The surface this nanobody covered was a patch of short strands and adjoining loops on a bacterial succinyl-transferase hexapeptide repeat, with exposed tyrosine and histidine rings alongside polar and charged side chains.

Target sequence: MFHEAEPGCHKADHGIKYKVSHTGRNIHIGKNVFINSGCSFQDQGGIYIGDNTLIGHRVVLATLDHDLNPYDRHLLCAPIHIGNRVWIGAGAIITRGVTIGDGAVIAAGAVVTKDVEENTIVGGVPAKFIKKIENVEPIEKK

Starting nanobody: DVQLQASGGGSVQAGGSLRLSCVASQNISSKYTPGWYRQVPGSQRERVALIYKDYISYAGSVEGRFTISRDNAKNSIYLQMNNLKPEDSAVYYCRATGDIPYWGQGTQVTVSS

The predicted pose of the binder on its target:
């Protein structure tokens, strides 16, 4: 069991009203990001979350793992980059070095071990492509 | 330690373009997430663009207008800023983050209406 960082919900949900910006020194959060309660952010490799991204309950971002050789098991470290307008479903796990493109959706409970293309939905264990999101248009603010 | 030197700021009318450059004292392509931040007085520094492997991240406010690029042979990153708006006026900083951030000196960008 590991506990590296437990950022709270920035928009006050389920008993969390305090803004959580950087519980570890290597978490980088953009503007208008909503992170729900109970998340575990292991930030040693660097965690980057883009603008207008929504993160559900109990999401794990794990920037460390170990070499697979059982006689070695040395620590491996790489950042997780989450883009703009991403939706990460509750209980999802994002592993070391993964990049998640803008507008992607990570289904609840998915275990993401490979990079996710922009504007796609992935799900399952391990997460696999489900569909491309269509009709994505920027909203002009006037 | 990584030393970063930013240049290319200046004044331009709205709709214009500028290109920022940042030269690092050592290779920043494999162990670092290099990028650009900006700061208006009285505000926190905000992300403009980052690059990691083949992944590029932009702040929503600059998507489609700014382009980050790099030249690994010159230990340099660049920010092409097109269709500039008055709200893009700020001090722009290059940064390279590994386990800790290294910051360059800022370069002022001023966009007039």
């Amino acid at each position: 069991m590991f506990h590296e960082a437990e950022p709270g919900c920035h928009k006050a949900d389920h008993g969390i009203k305090y803004k959580v910006s950087h519980t570890g020194r290597n978490i980088h959060i953009g503007k208008n990001v909503f992170i729900n309660s109970g998340c575990s952010f292991q930030d040693q490799g660097g965690i980057y979350i883009g603008d207008n991204t929504l993160i559900g309950h109990r999401v794990v971002l794990a920037t460390l793992d170990h070499d697979l050789n059982p006689y070695d098991r040395h620590l491996l470290c790489a950042p997780i980059h989450i883009g703009n307008r991403v939706w990460i479903g509750a209980g999802a796990i994002i592993t070391r070095g993964v990049t998640i493109g803008d507008g992607a959706v990570i289904a609840a409970g998915a275990v993401v071990t490979k990079d996710v293309e922009e504007n796609t939905i992935v799900g399952g264990v391990p997460a696999k492509f489900i569909k491309k999101i269509e009709n994505v248009e920027p909203i002009e603010k006037k | 330690d990584v030393q970063l030197q930013a240049s290319g700021g200046g004044s331009v009318q709205a709709g214009g373009s500028l290109r920022l450059s940042c030269v690092a004292s050592q290779n920043i392509s494999s162990k670092y997430t290099p990028g650009w931040y900006r700061q208006v007085p009285g505000s926190q520094r905000e992300r403009v663009a980052l690059i990691y492997k083949d992944y590029i991240s932009y702040a929503g406010s600059v998507e489609g207008r700014f382009t980050i690029s790099r030249d690994n042979a010159k230990n340099s990153i660049y920010l092409q800023m097109n269709n500039l708006k008055p709200e893009d006026s700020a001090v722009y900083y290059c940064r390279a983050t590994g386990d800790i951030p290294y910051w360059g000196q800022g370069t002022q960008v001023t966009v007039s209406s």

All structures and binding effects here were computed, not measured. Numbering runs sequentially along each chain, not by an antibody scheme.

At the start, the nanobody's CDR1 and CDR2 lay against target Y48, P79, H81 and T99. Its framework residues E46, R47 and E63 formed salt bridges with target K31, D51 and R85, respectively. This design was the first running best, and each mutant was built on whichever design held that place.

## Mutant 1: T33S

Binder T33, in CDR1, rested against target Y48 and H81. Versus the running best, the T33S mutant was predicted to bind far more weakly and was dropped. It had no reliable modelled placement. Serine keeps threonine's hydroxyl but lacks its methyl, so that small piece of packing probably mattered.

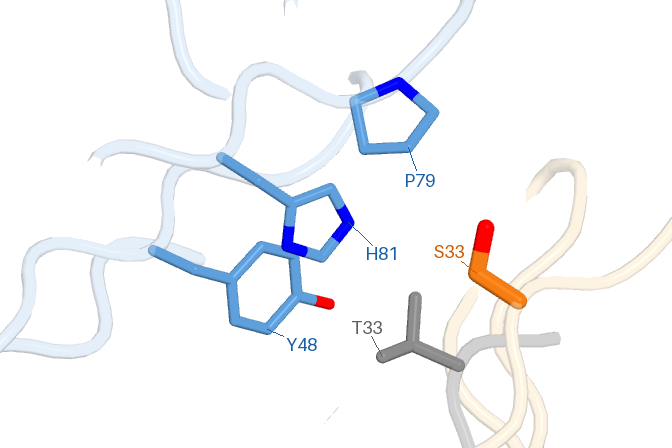
T33S near target Y48, P79 and H81, with the old side chain gray, the new one orange and target residues blue. In every panel, a dashed line is a polar contact in that particular model; a bond that most other predictions lack is treated as absent in the text.

## Mutant 2: T33S, L50Y, Y52F

Here T33S came with L50Y and Y52F in CDR2, where L50 had touched target Y48, and Y52 target P79 and H81. With all three, predicted affinity fell sharply, and no dependable pose emerged. T33S alone could account for that, so the CDR2 mutations could not be judged.

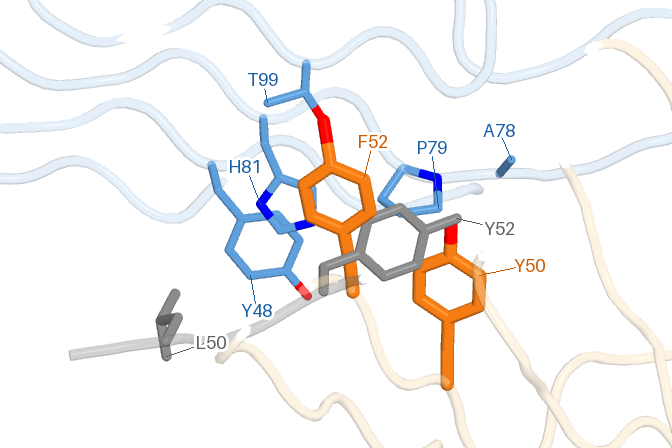
Y52F and L50Y beside target Y48, P79, H81 and T99.

## Mutant 3: Y58R

Binder Y58, in CDR2, hydrogen bonded to target N84 through its backbone. Put simply, Y58R was predicted to make the binder stick more tightly, and it became the running best.

R58 kept that backbone bond. Nearby, binder Y55 lost its hydrogen bond to the target G83 backbone, gained one to D102 and settled against G101. The benefit may have been indirect, since the contacts at position 58 did not explain it.

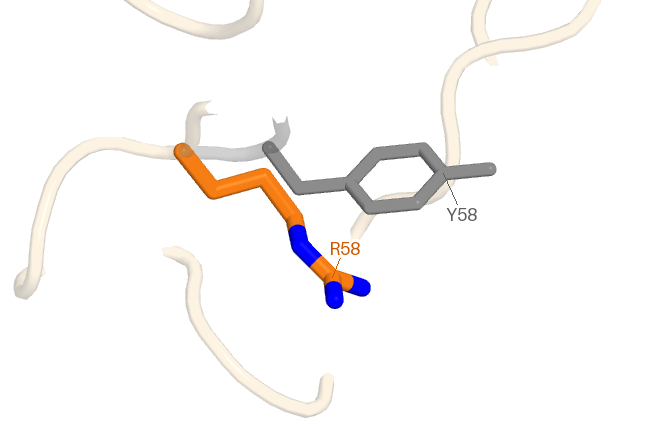
Y58R, with no target residue close enough to be drawn.

## Mutant 4: Y52K, Y55R, D99S

Binder Y52 lay against target P79, H81 and T99, while Y55 covered H81, T99 and G101 and bonded to D102. In CDR3, binder D99 only grazed target N26. My summary of the prediction for Y52K, Y55R and D99S would be much worse.

The mutant could not be placed with confidence and was discarded. Trading flat rings for flexible, charged chains plausibly spoiled the packing around target H81, though no mutation was isolated.

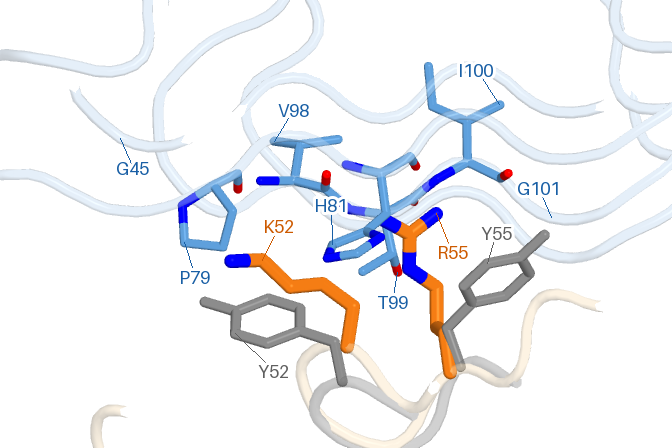
Y55R and Y52K laid onto the earlier pose, near target P79, H81, T99 and G101.

## Mutant 5: K53N, Y55L

In CDR2, binder K53 had a salt bridge to target D115 and a hydrogen bond to the G97 backbone, and Y55 contacted target H81, T99, G101 and D102. Against the running best, K53N with Y55L gave far weaker computed binding and was not kept.

Its pose was uncertain. Asparagine cannot form a salt bridge and leucine has no aromatic face, so either loss could have been responsible.

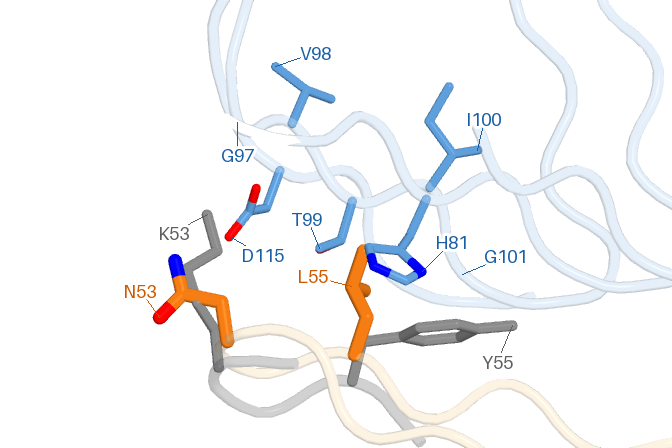
Y55L and K53N laid onto the earlier pose, near target H81, G97, T99 and D115.

## Mutant 6: T33F, A59K

Binder T33 sat against target H81, and A59 in CDR2 brushed target D51 and N84. Once the binder carried T33F and A59K, its expected affinity dropped steeply.

No trustworthy pose resulted. Taken with T33S, this suggested a snug site suited to threonine's size, although A59K may have contributed.

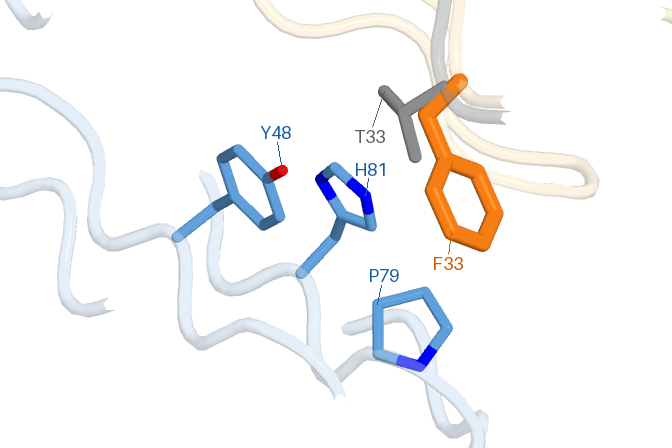
T33F laid onto the earlier pose, beside target Y48, P79 and H81.

## Mutant 7: S29V, D99Y, P101I

Binder S29 in CDR1 and P101 in CDR3 had no lasting target contact, and D99 only just reached target N26. Together, S29V, D99Y and P101I were predicted to make the binder stick far less tightly, so the running best stood.

The placement was unresolved, and the old contacts did not explain the loss. Altered loop shapes were one possibility.

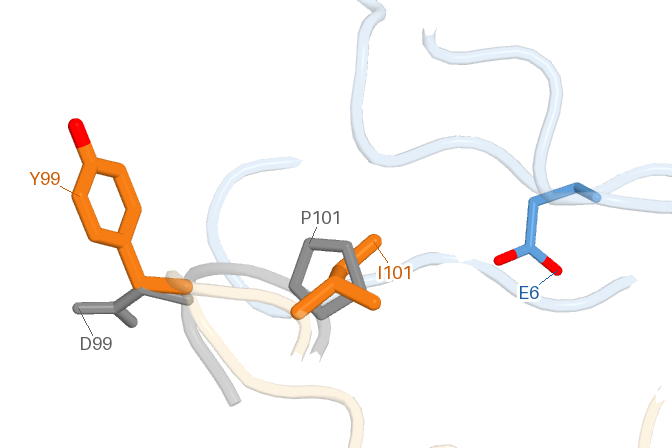
D99Y and P101I laid onto the earlier pose, with target E6.

## Mutant 8: Y55F, T97N

Binder Y55 leaned on target H81, T99 and G101 and hydrogen bonded to D102, while T97 in CDR3 skimmed target Y48. In short, the prediction for Y55F with T97N was much better, and both were carried forward.

F55 gave up the D102 bond but nestled against target H81, G83, T99, I100 and G101. N97 hydrogen bonded to target N26, H28 and Y48. Removing the hydroxyl may have let the ring seat more fully, while asparagine's amide, both donor and acceptor, suited its polar neighbours. The credit could not be divided between them.

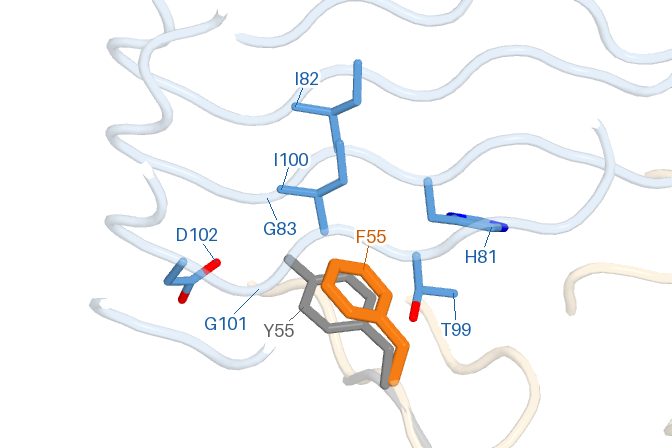
Y55F among target H81, G83, T99, I100, G101 and D102.

## Mutant 9: R58Y, R95S

Binder R58 held the backbone bond to target N84, and R95 in CDR3 lightly touched target H28 and Y48. The R58Y, R95S mutant and the running best were predicted to bind about equally, so nothing was carried forward.

Y58 kept the backbone bond, and S95 made no stable contact. Either both side chains mattered little in this background, or their effects cancelled.

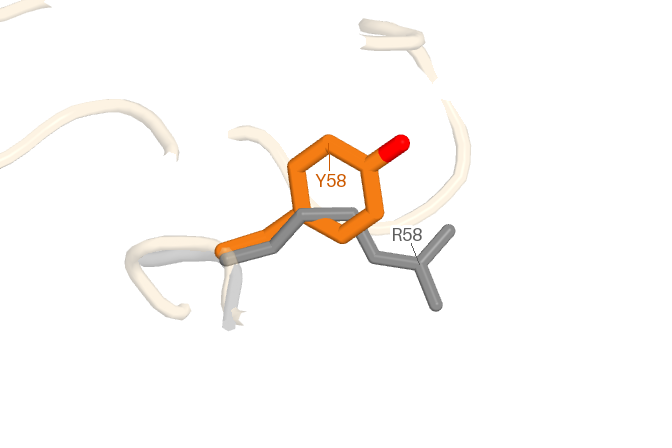
R58Y, with no target residue near enough to appear.

## Mutant 10: K53P, R95Q

Binder K53 linked to target D115 and the G97 backbone, while R95 was at the fringe of target H28 and Y48. With K53P and R95Q, modelled affinity fell a long way, and the pair was dropped.

There was no credible pose to inspect. I suspected K53P, since proline removes the charge and constrains the CDR2 backbone, but it was not tested alone.

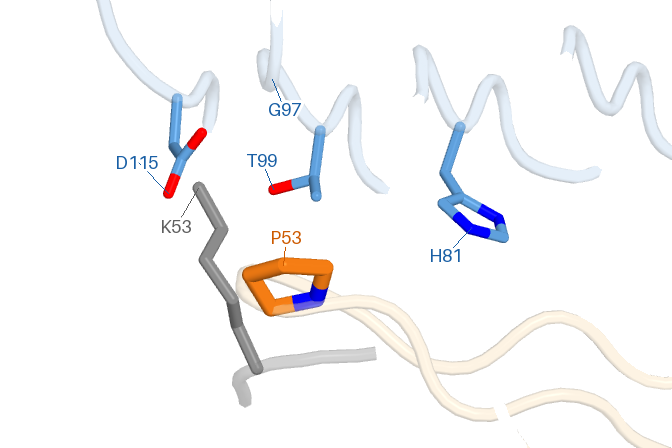
K53P laid onto the earlier pose, near target H81, G97, T99 and D115.

## Mutant 11: Y52D, R58P

Binder Y52 covered target P79, H81 and T99, and the R58 backbone bonded to target N84. Simply put, Y52D with R58P was predicted to loosen binding greatly, leaving the running best unchanged.

The complex could not be modelled reliably. Aspartate put a short, charged group where a ring had packed, and proline may have disturbed the backbone bond. Either might have sufficed.

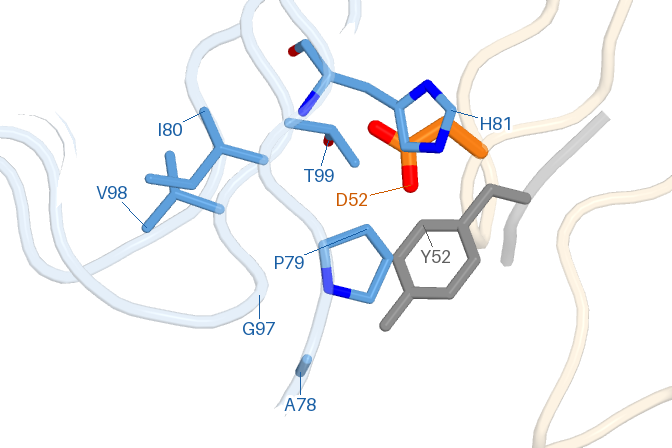
Y52D laid onto the earlier pose, near target P79, H81 and T99.

## Mutant 12: P34M, R95S, P101E

Neither binder P34 in CDR1 nor P101 touched the target consistently, and R95 grazed target H28 and Y48. In a word, the predicted result of P34M, R95S and P101E was better, and this became the running best.

M34 and S95 made no persistent contact, and E101 only brushed target H28. Binder F55 even lost its packing with target G83 and G101, and N97 its bond to H28. The contacts therefore did not explain the gain. Replacing the prolines may have eased the loops, or the more negative charge may have helped.

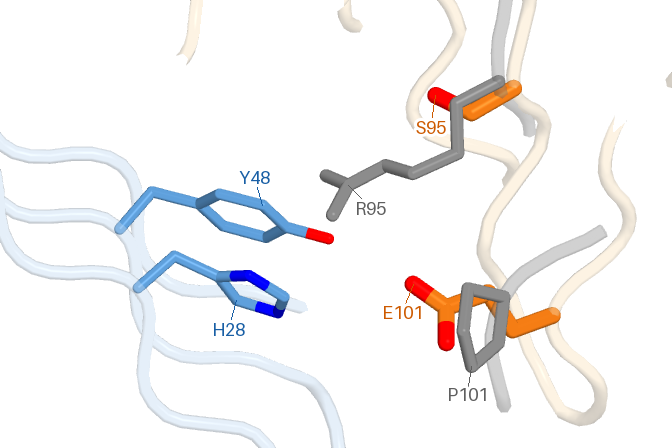
R95S and P101E near target H28 and Y48.

## Mutant 13: F55Q

Binder F55 now lay on target H81, T99 and I100. Compared with the running best, F55Q was computed to bind far more weakly and was set aside.

Q55 retained only target T99. Binder Y52 also lost T99, and K53 lost its links to target G97 and D115, suggesting that the ring had helped position its CDR2 neighbours.

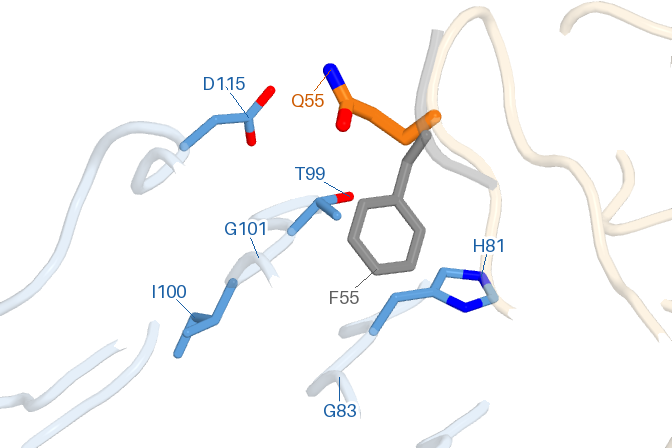
F55Q with target H81, T99, I100 and D115.

## Mutant 14: F55T

F55T put a small, branched side chain in place of the ring that met target H81, T99 and I100. With this mutation, predicted affinity dropped heavily.

T55 touched and hydrogen bonded to target T99, and binder N97 regained its bond to target H28. The added hydrogen bonds apparently could not replace packing against H81 and I100, even with binder K53's links intact.

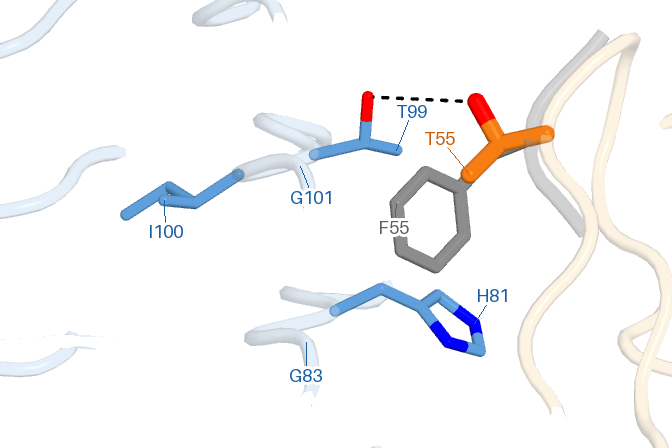
F55T with target H81, G83, T99, I100 and G101.

## Mutant 15: F55S

F55S replaced the same ring, on target H81, T99 and I100, with serine. It was predicted to make the binder stick much less tightly, so F55 stayed.

S55 reached only target T99, while binder Y52 lost T99 and K53 lost its salt bridge to target D115. The glutamine, threonine and serine mutants had all lost position 55's contact with H81 and I100, the likeliest shared cause.

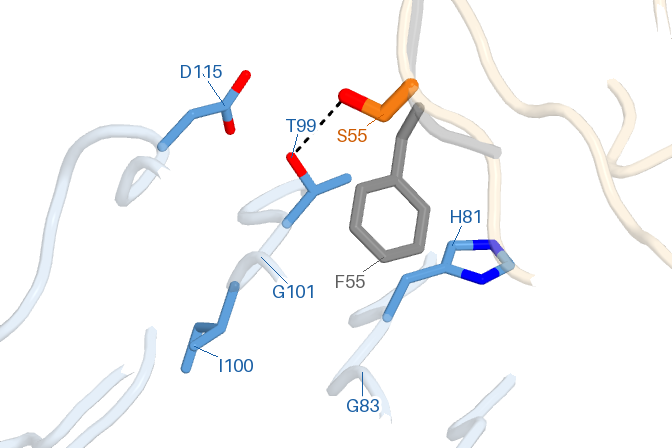
F55S with target H81, T99, I100 and D115.

## What the predictions favored

The overall best was mutant 12, carrying P34M, Y55F, Y58R, R95S, T97N and P101E. It had a confidently modelled interface and was predicted to bind far better than the start.

Final sequence: DVQLQASGGGSVQAGGSLRLSCVASQNISSKYTMGWYRQVPGSQRERVALIYKDFISRAGSVEGRFTISRDNAKNSIYLQMNNLKPEDSAVYYCSANGDIEYWGQGTQVTVSS

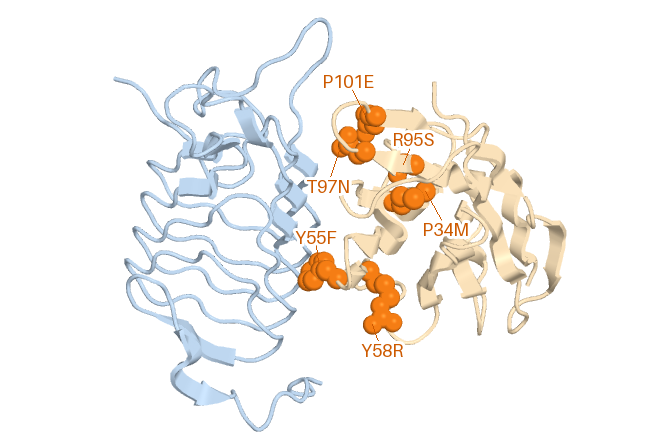
The final complex, with the target pale blue, the binder pale orange and side chains that differ from the start as orange spheres.

The predictions favored close packing around target H81. The firmest evidence was for threonine over serine at binder position 33, and phenylalanine over smaller polar residues at 55. Binder Y52 completed that cluster and L50 covered target Y48, though both were only changed alongside other residues.

Around this core, the favored design used binder K53 to reach target D115 and G97, and the N97 amide to meet target N26 and Y48. Position 58 bonded to target N84 through its backbone, with either arginine or tyrosine. The framework salt bridges from E46, R47 and E63 persisted but were never tested, and the mutations at 34, 95 and 101 earned credit only as a group.

The predictions argued most clearly against shrinking binder T33 to serine or trading the ring at 55 for a polar side chain, even one that adds a hydrogen bond. With less certainty, they also disfavored bulk at 33, charge at 52, loss of the lysine at 53, and proline at 53 or 58.